The target is a DUF2783 domain-containing protein.

Target sequence: MAQLTHAEQIEQSYNLAMMALADYLTHERDAAATVERLIRILDRDALRDAITEVLVDSCVHPRPAADTPIA

Starting minibinder sequence: MSDRERIRAQIASMERLRELARELQEGRISRREGLKRMIELIKDNLKIASPANRERQERMLRRLERALREVEAREAA

Modelled complex:
Amino acid sequence: MAQLTHAEQIEQSYNLAMMALADYLTHERDAAATVERLIRILDRDALRDAITEVLVDSCVHPRPAADTPIA
Amino acid sequence: MSDRERIRAQIASMERLRELARELQEGRISRREGLKRMIELIKDNLKIASPANRERQERMLRRLERALREVEAREAA
């Protein structure tokens, strides 16, 4: 059983959030619940951690995500 | 475009999506404005979408464009 990479997890979460908002904008059904669900998806700590790890790994920028010098 | 550049762009789009959702939830923008911003956001993201997700995003875009035309027609009536 293969696990999703951080990049795949991020894209999957993004597609779920886009789908939720699109459903709200096109049908107005469950408007409050749909938007609330989308916000919860985007604010999950696990997603935020995955994003941070991808940015740290992919960036050669001189400033790390934590702004802590690394010797 | 590298995978890392693609993911960075997706993260920026996610932040835009979060802001849009909150503005709609708080009633700060109309549904028409929400549709217009959502369409622009998806068009930008289609430039970087993986092949596996491109078809899904294109279907979402067509749904949103249809809904915007319906809203604009309603406002003209």
């Amino acid at each position: 059983m293969a696990q999703l990479t951080h990049a795949e997890q991020i894209e999957q979460s993004y597609n779920l959030a886009m789908m939720a908002l699109a459903d709200y904008l096109t049908h107005e059904r469950d408007a409050a619940a749909t938007v609330e669900r989308l916000i919860r998806i985007l604010d999950r700590d696990a997603l935020r951690d995955a994003i941070t790890e991808v940015l740290v790994d992919s960036c050669v920028h001189p400033r790390p995500a934590a702004d802590t010098p690394i010797a | 475009m590298s995978d890392r550049e693609r993911i960075r762009a997706q993260i920026a789009s996610m932040e835009r999506l979060r802001e849009l959702a909150r503005e709609l939830q708080e009633g700060r923008i109309s549904r028409r404005e929400g549709l217009k911003r959502m369409i622009e956001l998806i068009k930008d993201n289609l430039k970087i979408a993986s092949p596996a997700n491109r078809e899904r995003q294109e279907r979402m875009l067509r749904r949103l464009e249809r809904a915007l035309r319906e809203v604009e027609a309603r406002e003209a009536a």

All structures and binding effects described here are predictions, and none has been measured.

Step 1. Binder Ile42, in helix 2, only grazes target Met18. Is predicted binding better after I42V, or not?

Result: Not better; about unchanged, so the starting sequence remains the working design. Val42 rests against Met18 and binder Gln10 meets target Tyr14, with no evident benefit.

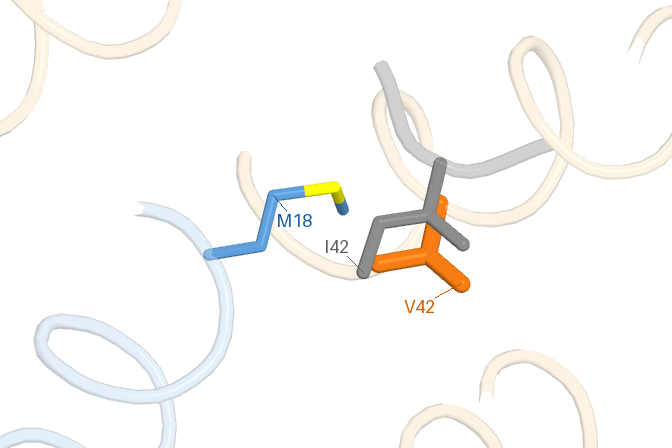
I42V beside target Met18, with the old side chain in gray, the new one in orange and the target in blue. The close-ups each come from a single predicted structure, whose polar contacts are dashed; the description keeps to bonds found in a majority of the models.

Step 2. Binder Ala21, in helix 1, lies against target Leu38. Is A21H favourable or unfavourable for predicted binding?

Result: Favourable, and A21H joins the working design. His21 touches target Leu21, Val35 and Leu38, probably filling space that alanine leaves empty. Binder Arg31 also gains a hydrogen bond to target His27.

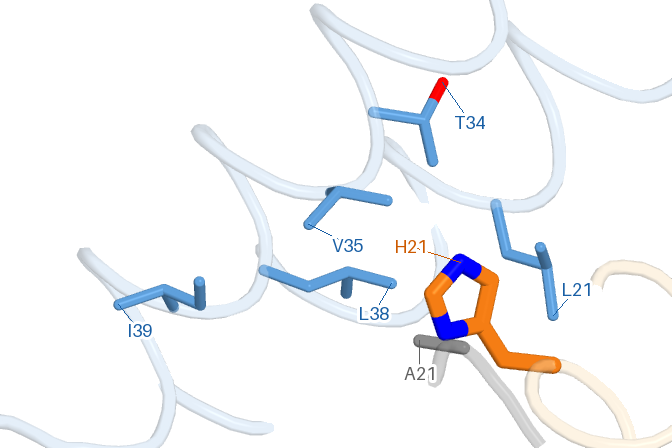
A21H with target Leu21, Val35 and Leu38.

Step 3. Binder Arg31, in helix 2, leans on target Leu25 and His27, hydrogen-bonding to His27 and the Leu25 backbone. Does R31Q give the target a stronger predicted partner than the working design?

Result: No, a weaker one. Gln31 keeps both hydrogen bonds but no longer lies against Leu25. Arginine's length, or perhaps its charge, seems to matter.

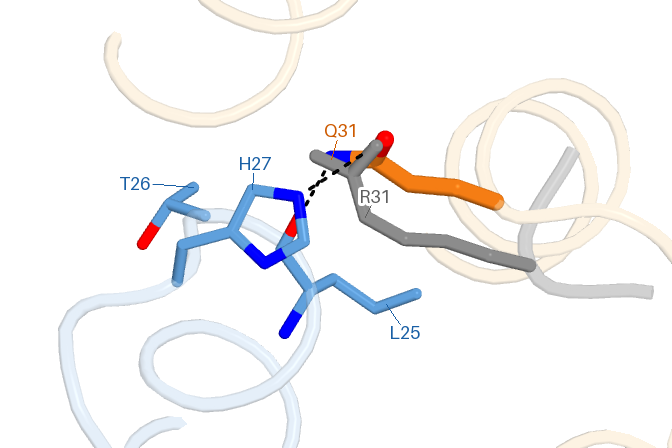
R31Q with target Leu25, Thr26 and His27.

Step 4. Binder His21 contacts target Leu21, Val35 and Leu38. Is modelled binding better after H21T, or not?

Result: It is far worse. Thr21 reaches only Leu38, and binder Arg31 loses target His27. Like alanine, threonine appears too small to span this hydrophobic patch.

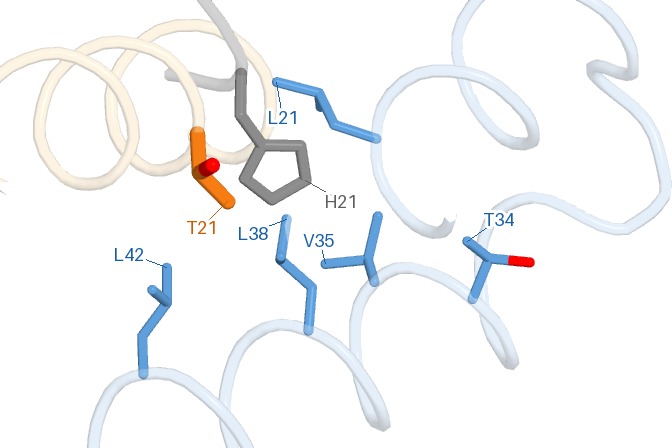
H21T with target Leu21, Val35 and Leu38.

Step 5. Binder Leu24, in helix 1, sits against target Tyr24 and Leu25. Is L24A favourable or unfavourable for computed binding?

Result: Strongly unfavourable. The variant cannot be placed reliably on the target, so its contacts are unknown. Losing most of a hydrophobic side chain is a plausible cause.

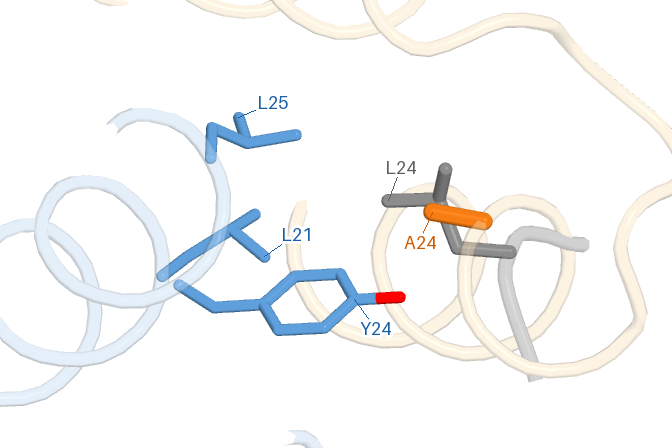
L24A with target Leu21, Tyr24 and Leu25.

Step 6. Binder Ile7, in helix 1, touches target Ala7 and Val54. Is I7A expected to give the target a stronger partner?

Result: Yes, a far stronger one, and I7A is carried forward. Alanine keeps both contacts, while binder Ile11 gains target Ile10 and Val54, and binder Met14 gains target Ser13. Removing bulk may let the helix settle closer.

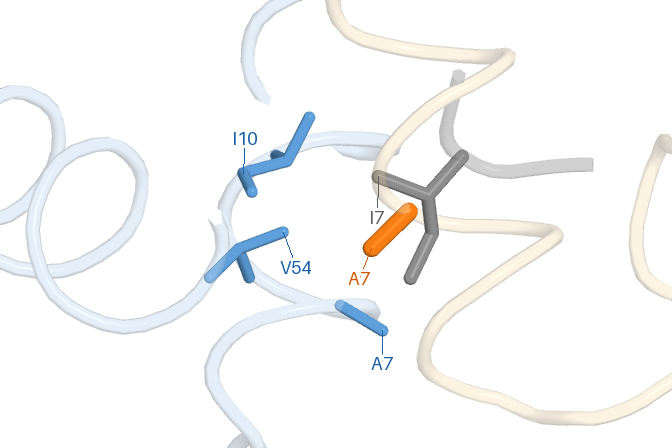
I7A with target Ala7, Ile10 and Val54.

Step 7. Binder Arg4, early in helix 1, now rests on target Asp57. Is predicted binding better after R4F, or not?

Result: It is worse. Phe4 contacts target Val54 instead, and binder Met14, Met38 and Ile42 each lose some packing. The rigid ring may shift how the binder sits.

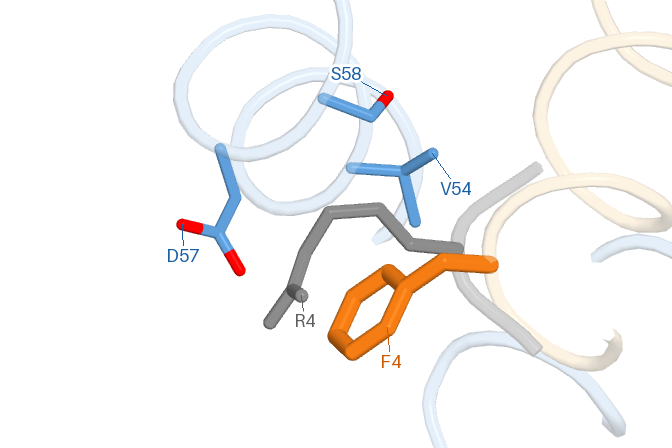
R4F with target Val54, Asp57 and Ser58.

Step 8. Binder Met38, in helix 2, nestles among target Met18, Leu21, Ala22 and Leu25. Is M38T favourable or unfavourable for modelled binding?

Result: Unfavourable. Thr38 retains only Leu25. A short, partly polar side chain probably cannot fill this nonpolar space as flexible methionine does.

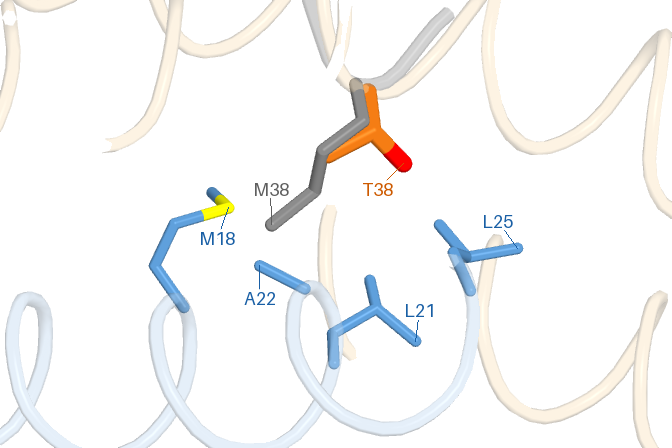
M38T with target Met18, Leu21, Ala22 and Leu25.

Step 9. Binder Met38 still occupies that hydrophobic cluster. Does M38R give the target a stronger predicted partner?

Result: No, a far weaker one, and no trustworthy bound arrangement emerges. Arginine has the length that threonine lacks, but burying its charge among nonpolar residues is likely costly.

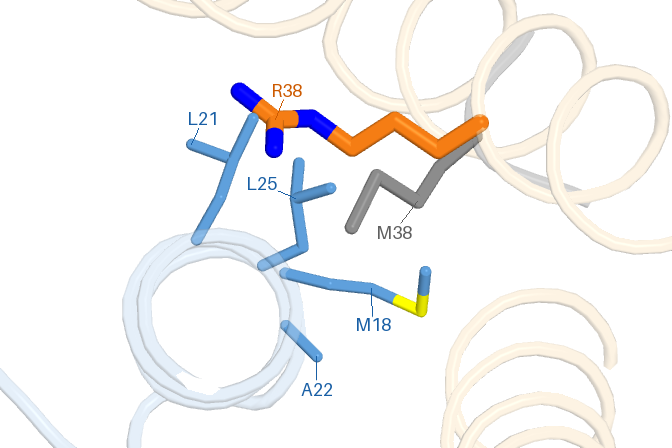
M38R laid onto the working design's pose, with target Met18, Leu21, Ala22 and Leu25.

Step 10. Binder Arg8, in helix 1, just brushes target Val54 and Ser58. Is computed binding better after R8Y, or not?

Result: It is worse. Tyr8 reaches target Leu55, but the same packing is lost elsewhere as with R4F. Here too, an aromatic ring may disturb the fit.

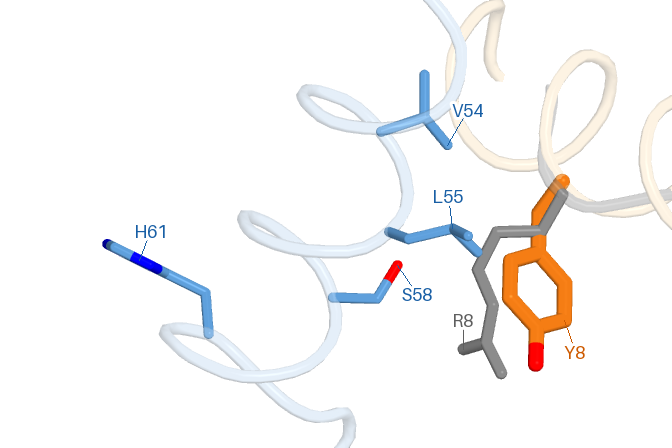
R8Y with target Val54, Leu55 and Ser58.

Step 11. Binder Asn45, in helix 2, lies against target Tyr14. Is N45R favourable or unfavourable for predicted binding?

Result: Strongly unfavourable. Arg45 keeps Tyr14 and adds a hydrogen bond to target Asn15, but binder Gln10 and the backbone of binder Ser50 lose theirs to target Glu11. The larger residue seems to disrupt a polar network worth more than the new bond.

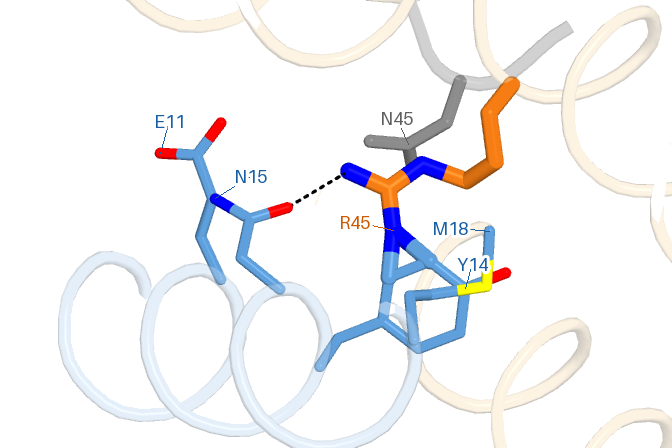
N45R with target Glu11, Tyr14, Asn15 and Met18.

Step 12. Binder Leu24 contacts target Tyr24 and Leu25. Is L24I expected to give the target a stronger partner?

Result: No, a weaker one. Ile24 keeps Tyr24 but misses Leu25. Isoleucine matches leucine in size and branches nearer the backbone, so shape is the likely difference.

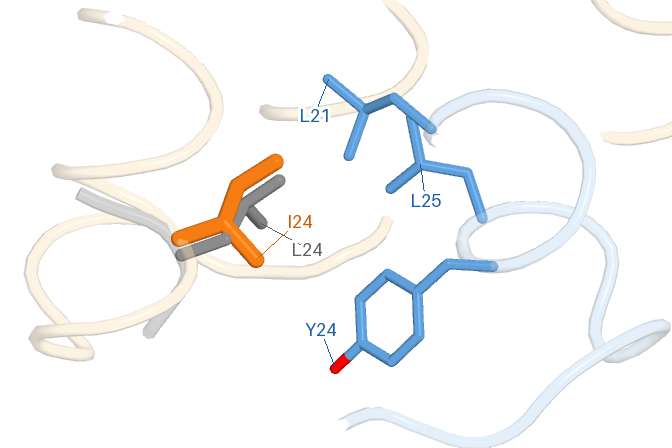
L24I with target Leu21, Tyr24 and Leu25.

Step 13. Binder Met60, in helix 3, covers target Met18 and Met19. Is modelled binding better after M60I, or not?

Result: Not better; about the same, so Met60 stays. Ile60 touches the same residues, suggesting that either hydrophobic shape serves here.

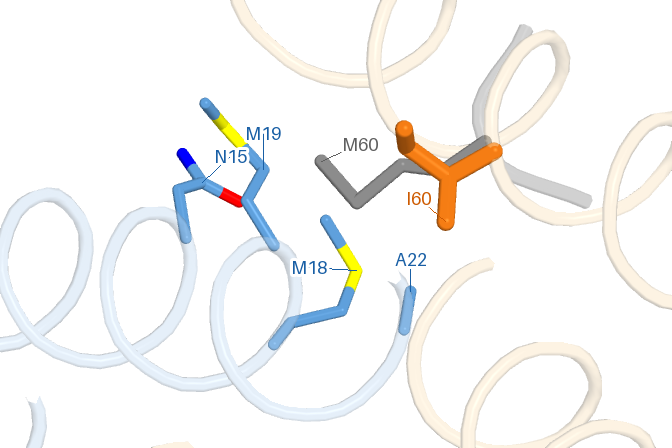
M60I with target Met18, Met19 and Ala22.

Step 14. With I7A/A21H in place, binder Ile42 now presses against target Met18. Is I42V favourable or unfavourable for predicted binding?

Result: Favourable, and I42V enters the working design. Val42 hardly reaches Met18, while binder Ala7 and Met14 gain target Ile10, binder Gln10 gains target Tyr14, and some other packing is lost. The smaller residue may allow a better overall fit. Since it is neutral in step 1, its value apparently depends on the replacements kept since then.

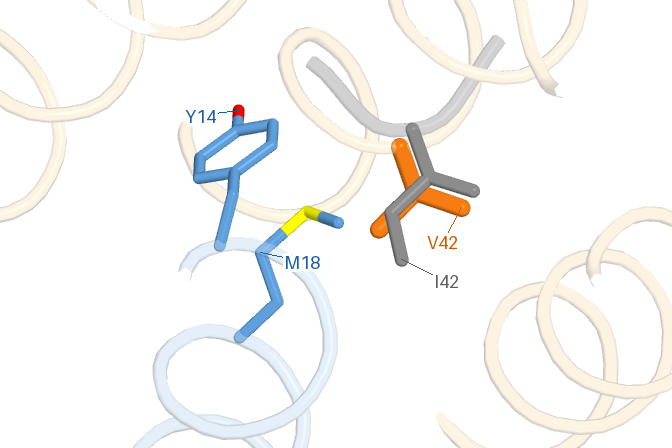
I42V with target Tyr14 and Met18.

Step 15. Binder Arg4 still rests on target Asp57. Does R4M give the target a stronger predicted partner?

Result: No, a roughly equivalent one, and Arg4 stays. Met4 switches to target Val54, as phenylalanine does. This suggests that the cost of R4F comes from the ring more than from the lost charge.

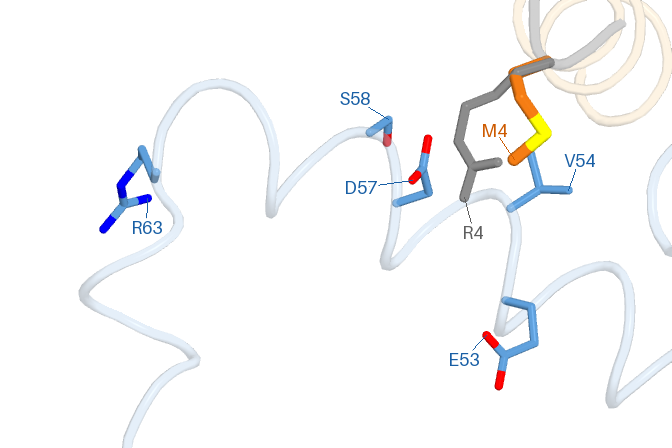
R4M with target Val54, Asp57 and Ser58.

Step 16. Binder Leu24 now sits against target Leu21 and Leu25. Is computed binding better after L24W, or not?

Result: It is far worse. Trp24 touches and hydrogen-bonds to target Tyr24 but leaves both leucines. It is probably too large for the space that leucine fills.

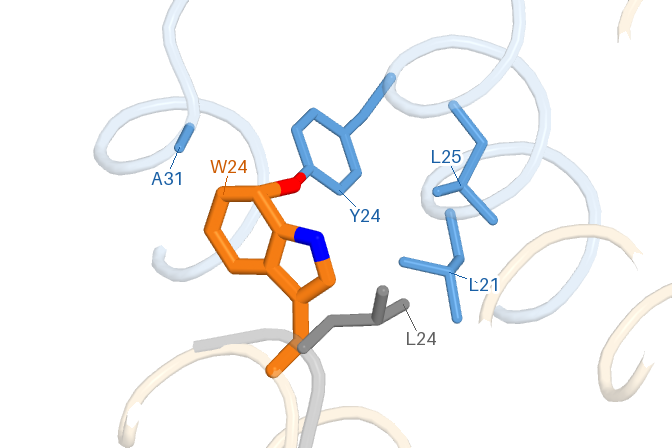
L24W with target Leu21, Tyr24 and Leu25.

Step 17. Binder Ala49, in the loop between helices 2 and 3, makes only glancing contact with target Glu11. Is A49Q favourable or unfavourable for modelled binding?

Result: Unfavourable. Gln49 lies against Glu11 and hydrogen-bonds to target Asn15, but binder Leu17, Leu24 and Asn53 lose packing with target Tyr14, Leu21 and Glu11, respectively. Those losses may outweigh the local gain.

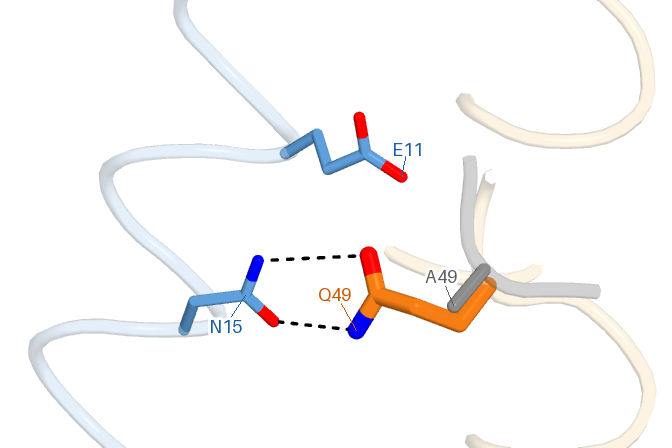
A49Q with target Glu11 and Asn15.

The best design overall carries I7A/A21H/I42V. It is predicted to bind far better than the start, with a confidently modelled interface.

Its sequence: MSDRERARAQIASMERLRELHRELQEGRISRREGLKRMIELVKDNLKIASPANRERQERMLRRLERALREVEAREAA

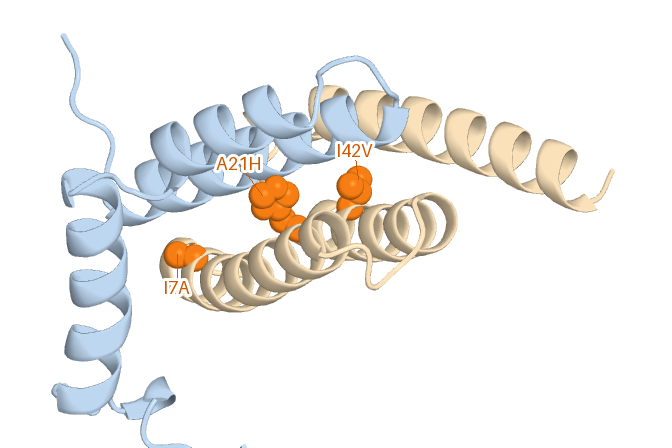
The final complex, with the target in pale blue, the binder in pale orange and the I7A/A21H/I42V side chains as orange spheres.

Against this target, the predictions favour a closely fitted cover for the hydrophobic surface around its Met18, Leu21 and Leu25. On the binder, that means leucine at 24 and methionine at 38, flanked by histidine at 21 reaching target Val35 and Leu38, and arginine at 31 reaching target Leu25 and His27. Smaller side chains are preferred at binder position 7 (alanine) and, once I7A/A21H is present, at 42 (valine). Position 4 tolerates methionine, and 60 tolerates isoleucine.

The predictions also favour preserving the hydrogen bonds from binder Gln10, Asn45, Ser50, Asn53 and Gln57 to the target's Glu11 and Asn15 patch. In the binder, they argue against aromatic rings at 4 and 8, small residues at 21, glutamine at 31, a change of size or branching at 24, a short polar or charged residue at 38, and longer polar side chains at 45 and 49, even when these add a hydrogen bond.